# Recognizing a SecDF head subdomain with a helical minibinder

A site that mixes greasy side chains, exposed backbone and polar loops asks a binder to bury nonpolar surface while replacing the hydrogen bonds that water would otherwise supply. Here that problem was posed to a 72-residue minibinder by a SecDF P1 head subdomain-containing protein from Ruminococcus.

Target sequence, possibly one domain of the protein: MKQVQTSNAELPKIYNPTNVEIRDNEDENKVIIESSQIEYVCLLDDINGMVLNMKLTADGTDKFADYTKNNIGSAVRFVINGKTVSNPYINVEITDGNINFTGDYTNEEYAAIFSEIKSK

Starting binder: RDVFLEIAREIAEFLKEEGVEGPSEEELEEIARSAKNFEEFYRLLERFAEKFRENPELYRRLKRFVRKFFLA

Here is the predicted structure of the unmutated complex.
């Protein structure tokens, strides 16, 4: 049976992660978004490659909107299982708690990163 | 600060590794020098990438590479 390529296919969500954070890039001990402020993380399979997607809680959404509004030009660190997986620059305010980020990763590497996410 | 130049140089190296010839580094560095803020810099980089639209595979990879530097 041949696999058919799909775009934007539904992929498993990991709810209530315990080891996912957003930290300040300059002060890597400063947590901006704690795991408890993240509703879920998932992989989106897009035509142009996979994207890591994060949906914040209402509290996390408000916090991150304020942070991104006031810190345009700064970078953040996306930390999974204690490892920085991406550190993009903030170029606009993020208001809806829906965060996409990419890295220079193969599909296998994305799967490995995703497999390290823990939940309760 | 020269964060824009650092990003521009990484994009130029990406294009070199993809086999793109020509003065992309000089053009990207000029974008980095002329951009007034992060929003304009991102917009100028996206416009730069449009030059590669007729090479769809390269265009897609380039846009993904550029986007990794910015929260979206």
């Amino acid at each position: 049976m041949k696999q058919v390529q799909t775009s934007n296919a539904e992929l498993p969500k990991i709810y209530n992660p315990t080891n996912v954070e957003i930290r300040d890039n300059e002060d890597e001990n400063k947590v901006i978004i704690e795991s408890s402020q993240i509703e879920y993380v998932c992989l989106l399979d897009d035509i142009n490659g996979m994207v890591l997607n994060m949906k914040l809680t209402a509290d996390g959404t408000d916090k991150f909107a304020d942070y991104t509004k006031n810190n345009i030009g700064s970078a953040v660190r996306f930390v999974i299982n204690g490892k920085t997986v991406s550190n993009p620059y903030i170029n606009v305010e993020i208001t809806d708690g829906n965060i996409n980020f990419t890295g220079d990763y193969t599909n296998e590497e994305y799967a490995a990163i995703f497999s390290e996410i823990k939940s309760k | 600060r020269d964060v824009f130049l650092e990003i521009a140089r990484e994009i130029a190296e990406f294009l070199k590794e993809e086999g793109v010839e020509g003065p992309s580094e000089e053009e990207l560095e000029e974008i980095a020098r002329s951009a007034k803020n992060f929003e304009e810099f991102y917009r100028l980089l996206e416009r730069f990438a449009e030059k590669f639209r007729e090479n769809p595979e390269l265009y897609r990879r380039l846009k993904r590479f550029v986007r990794k530097f910015f929260l979206a």

All structures and binding effects described here were computed, and none was measured. Each step mutated the running best, initially the starting binder.

## 1. R64E

R64E was predicted to destabilize the complex and was dropped. From binder helix 4, the arginine had lain against target N48 and G49, hydrogen bonding to Y110 and the backbone of N48 and M50. The variant could not be placed reliably, but glutamate is shorter and cannot donate those bonds, which may explain the loss.

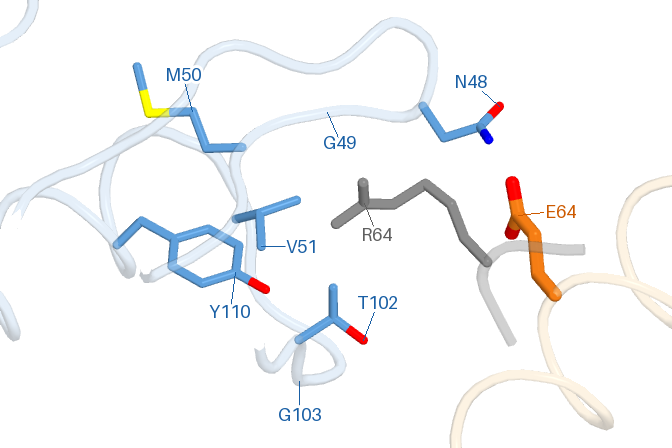
R64E near target N48, G49, M50 and Y110, with the old side chain gray, the new one orange and target residues blue. Dashes in these pictures mark polar contacts in a single prediction; the description keeps to bonds found in a majority of the models.

## 2. I7L+F38L+F70N

A large destabilization was predicted for I7L+F38L+F70N, which was discarded. Binder I7 in helix 1 had rested on target Y89, F38 in helix 3 on G73, Y89 and N91, and F70 in the C-terminal tail on N91. Removing two aromatic rings plausibly eroded this packing, although the binding geometry was uncertain and no single mutation could be blamed.

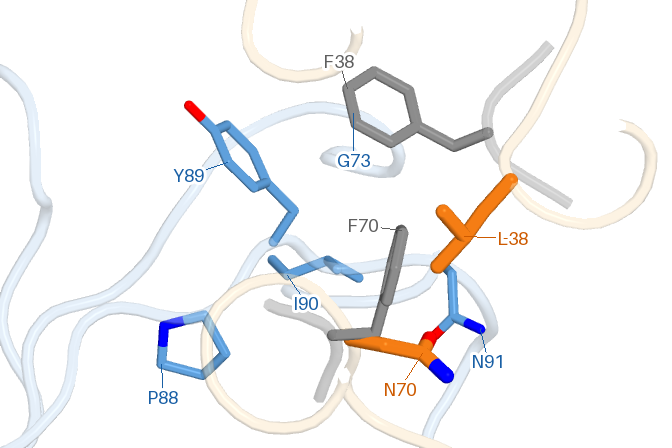
F38L and F70N overlaid on the earlier pose, near target G73, Y89 and N91.

## 3. E39A

E39A left predicted stability essentially unchanged and was not kept. The helix 3 glutamate had only grazed target N91, and alanine did likewise, suggesting that this carboxylate had contributed little.

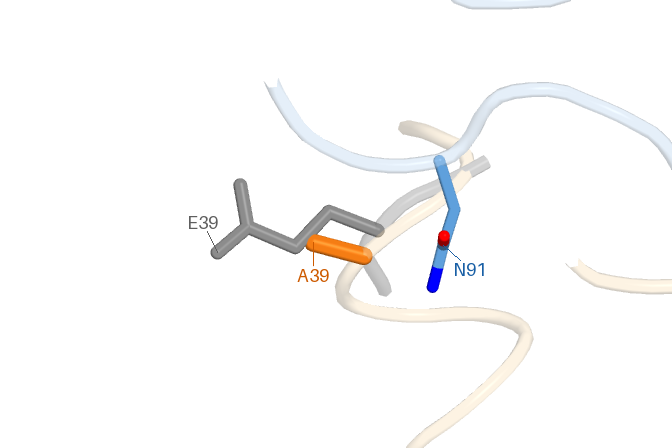
E39A beside target N91.

## 4. F70M

The tail mutation F70M was predicted to destabilize the complex, so phenylalanine stayed. Its ring had lain against target N91, whereas methionine yielded no dependable arrangement. A flat, rigid ring may cover that surface better than a flexible thioether.

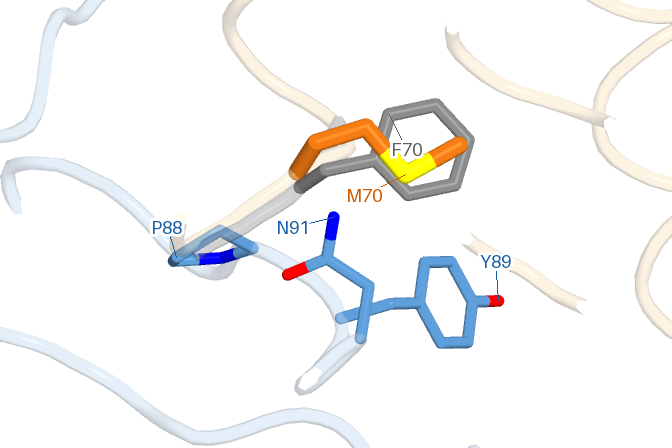
F70M near target P88, Y89 and N91.

## 5. L71F

L71F was set aside after it destabilized the modelled complex. This tail leucine had nestled among target F64, F78, P88, I90 and I94 while sharing a backbone hydrogen bond with Y89. The variant's placement was unresolved, but a larger, rigid ring may fit this hydrophobic pocket poorly.

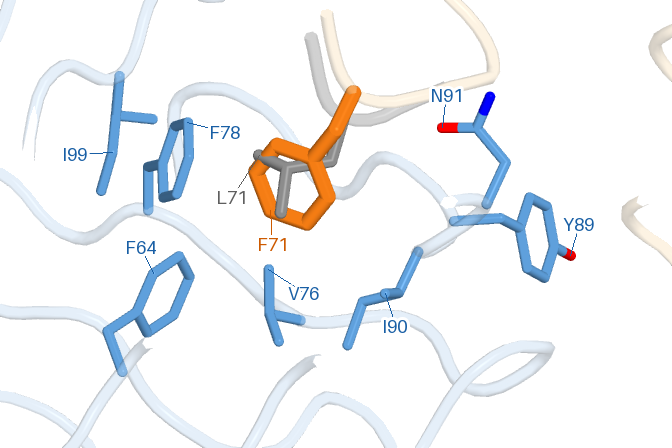
L71F with target F64, V76, F78 and I90.

## 6. R60M

With R60M, predicted stability hardly moved, and arginine was retained. Methionine in helix 4 preserved the packing against target N48 but gave up the hydrogen bond to its backbone. That bond therefore appeared dispensable.

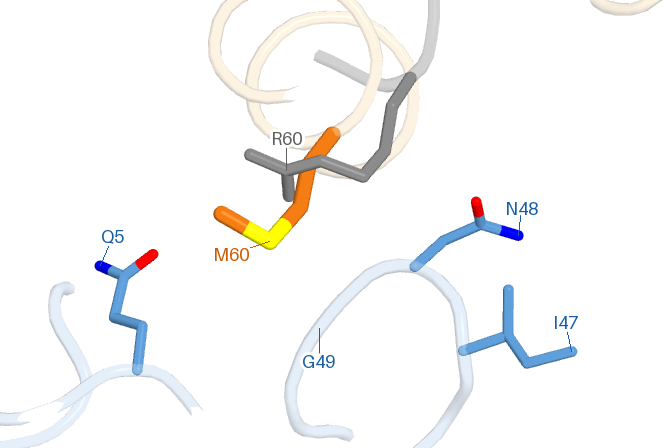
R60M near target I47, N48 and G49.

## 7. A72L

A72L was predicted to be about neutral and was not adopted. The binder's last residue bonded to target N100 backbone to backbone with either side chain. Binder R64 also gained a hydrogen bond to the backbone of target Y105, without evident benefit.

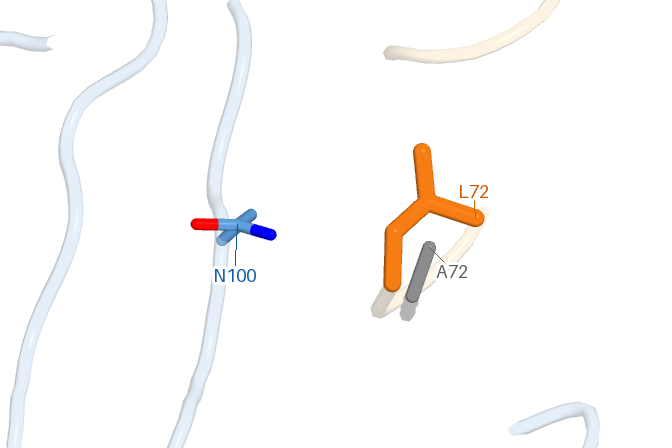
A72L beside target N100.

## 8. F38M

F38M was predicted to stabilize the complex and became the running best. Methionine in helix 3 covered the same target residues as phenylalanine, G73, Y89 and N91, perhaps conforming to them more easily. Elsewhere, binder K68 gained a salt bridge with target D104, so the benefit may not have been wholly local.

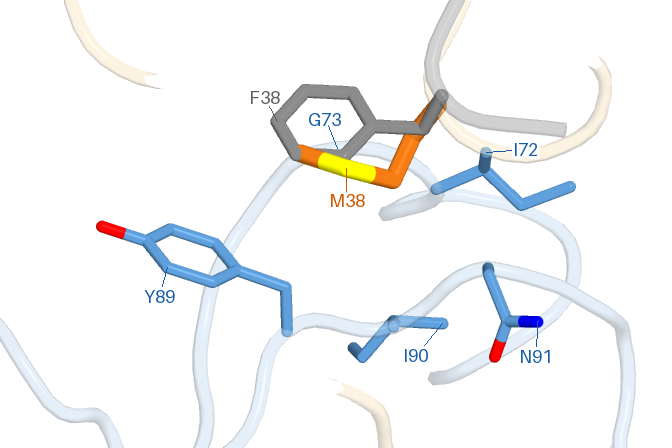
F38M near target G73, Y89 and N91.

## 9. E39D+Y42K+F52Y

E39D+Y42K+F52Y, all in helix 3, was predicted to stabilize the complex greatly and was carried forward with F38M. Where glutamate had merely brushed target N91, aspartate hydrogen bonded to it and packed against both N91 and V92. Binder K42 kept little of the tyrosine's contact with N91, and position 52 had no lasting target contact before or after.

In helix 4, binder R67 gained a salt bridge with target D46, while R64 lost its packing on target T102. Aspartate offered the most direct explanation, but this step alone could not apportion credit.

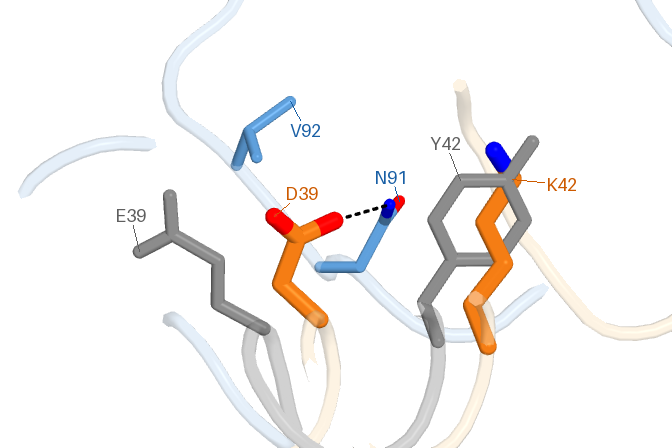
E39D and Y42K beside target N91 and V92.

## 10. D39E

The reversion D39E strongly destabilized the predicted complex, and aspartate stayed. Glutamate still reached target V92 but lost the hydrogen bond and packing with N91, and the backbone of binder A72 also lost its bond to N91.

This isolated the value of D39 in the new background. With the charge unchanged, the likely cause was reach: one extra methylene misplaced the carboxylate. That would also explain step 3, where neither glutamate nor alanine made the bond.

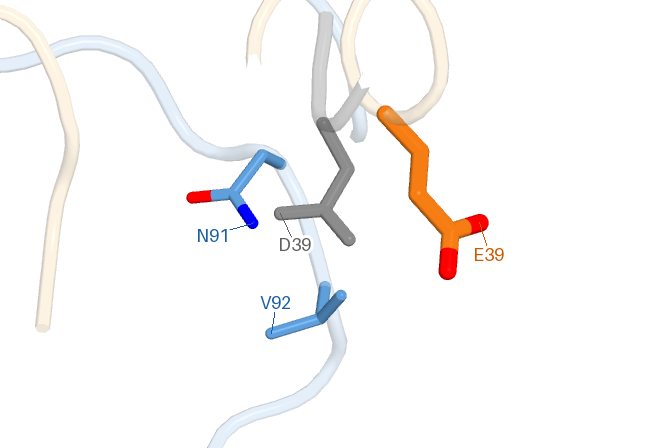
D39E beside target N91 and V92.

## 11. K68L+F69L+F70Y

Predicted stability fell sharply with K68L+F69L+F70Y, which was rejected. At the end of helix 4, binder K68 had by now only skimmed target S86, P88, T102 and D104, while F69 shared a backbone hydrogen bond with target Y89. Binder F70 had covered target N91. No trustworthy pose emerged, leaving lost charge and a disturbed tail as possible causes.

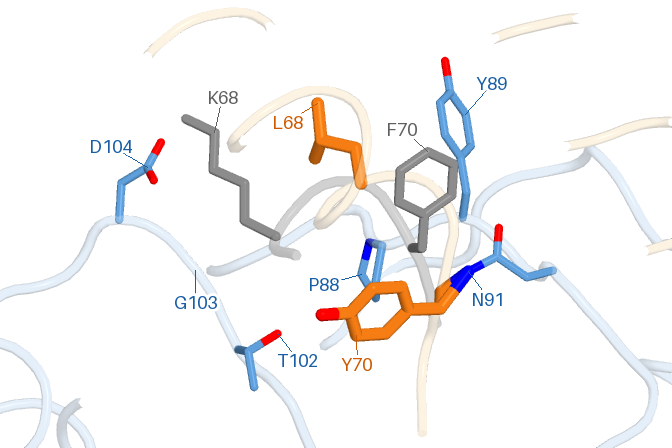
F70Y and K68L near target P88, N91, T102 and D104.

## 12. R1S+E25R+Y59E

R1S+E25R+Y59E made no appreciable difference to predicted stability, and the running best stood. These positions, at the binder's N terminus and in helices 2 and 4, had no persistent target contact in either form, probably explaining their tolerance of altered charge.

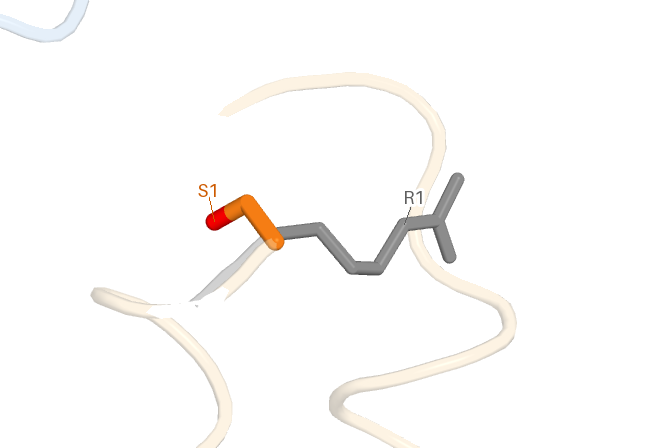
R1S, with no target residue near enough to be drawn.

## 13. I7Y+K42E+R60L

I7Y+K42E+R60L was predicted to destabilize the complex severely and went no further. Binder I7 had packed against target Y89 and R60 against N48, while K42 had lightly touched N91. The new contacts could not be established. Crowding at Y89 or an added negative charge near binder D39 might have contributed, and the earlier tolerance of methionine at position 60 did not clear leucine.

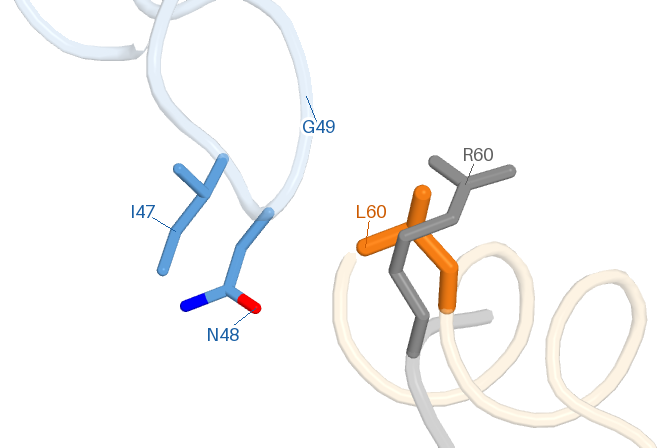
R60L near target I47, N48 and G49.

## 14. V3W+K68Y+L71Y

Marked destabilization was the prediction for V3W+K68Y+L71Y, which was not retained. Large aromatics replaced the helix 1 valine resting on target Y89, the loosely engaged lysine and the leucine in the hydrophobic pocket. Poor fit at position 71 would agree with step 5, but the pose was uncertain and the mutations' effects were inseparable.

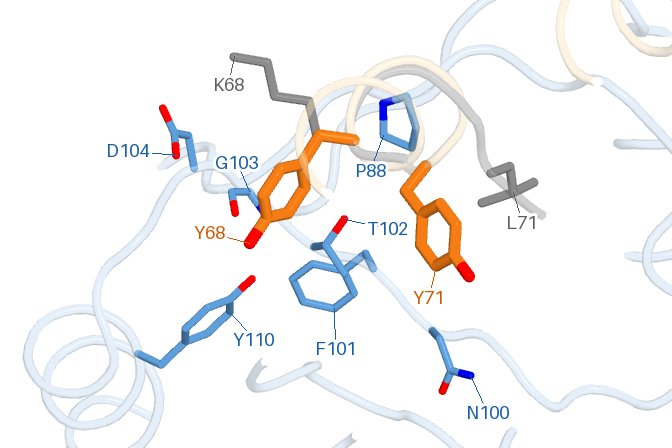
L71Y and K68Y overlaid on the earlier pose, near target P88, N100, T102 and D104.

## 15. A72Q

A72Q greatly destabilized the computed complex, so alanine remained. The terminal residue's backbone hydrogen bond switched from target N91 to N100. Binder L71 gained contact with target V76, while F70 lost its packing on N91, suggesting an unfavorable shift of the tail. Size alone was a doubtful explanation, since leucine had been tolerated in the starting binder, where the bond already went to N100.

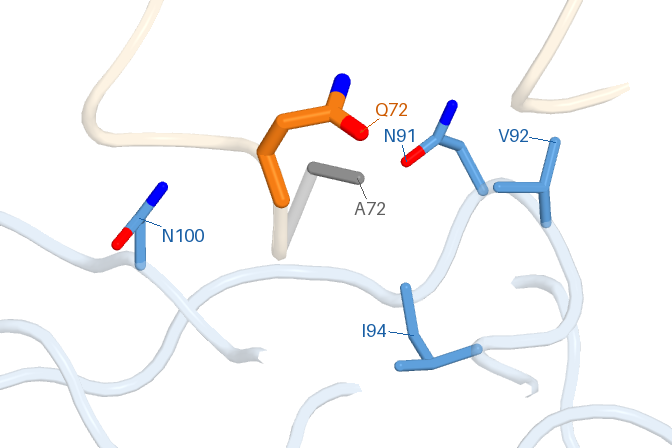
A72Q near target N91, V92, I94 and N100.

## 16. V3A+R64H+F69V

V3A+R64H+F69V was predicted to destabilize the complex substantially and was abandoned. Binder V3 and F69 had both engaged target Y89, through packing and a backbone hydrogen bond respectively. Binder R64 had retained only glancing contacts, including target N48 and Y110. Smaller side chains may have loosened the fit around Y89, but without a reliable pose the cause remained open.

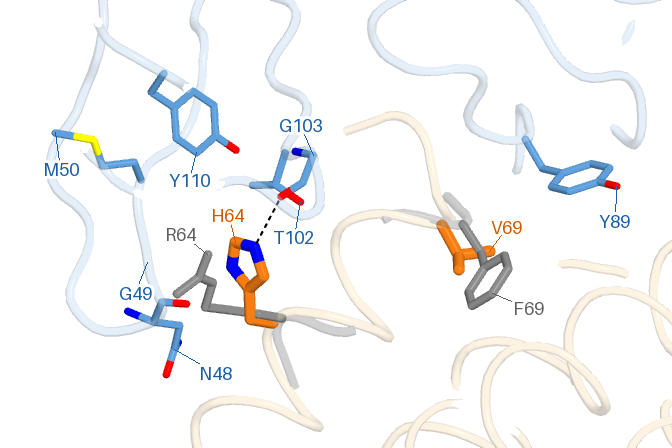
R64H and F69V near target N48, G49, Y89 and Y110.

## What the target wants from a binder

The best design overall came from step 9 and carried F38M+E39D+Y42K+F52Y. Its complex was confidently modelled and predicted to be far more stable than the starting one.

Final binder: RDVFLEIAREIAEFLKEEGVEGPSEEELEEIARSAKNMDEFKRLLERFAEKYRENPELYRRLKRFVRKFFLA

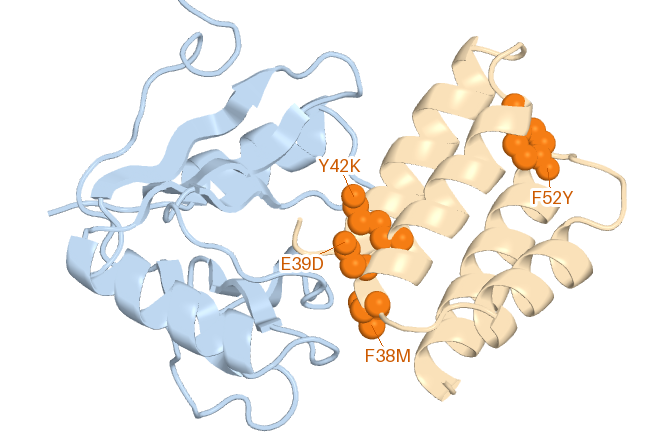
The final complex, with the target pale blue, the binder pale orange and side chains that differ from the start as orange spheres.

The predictions favor an interface centered on target Y89 and N91. On the binder, this means compact hydrophobic residues at positions 3 and 7, flexible methionine at 38, and a short carboxylate at 39 to hydrogen bond with N91. In the tail, they favor phenylalanine at 70, leucine in the hydrophobic pocket at 71 and alanine at 72, with the backbones of 69 and 72 bonded to target Y89 and N91. Binder R67 pairs with target D46, although its contribution was never isolated.

The predictions argue against glutamate at binder position 39 or 64, methionine at 70, an aromatic ring at 71 and glutamine at 72. Preserving charge or hydrophobicity was not enough at this site, where side-chain length and shape also appeared to matter.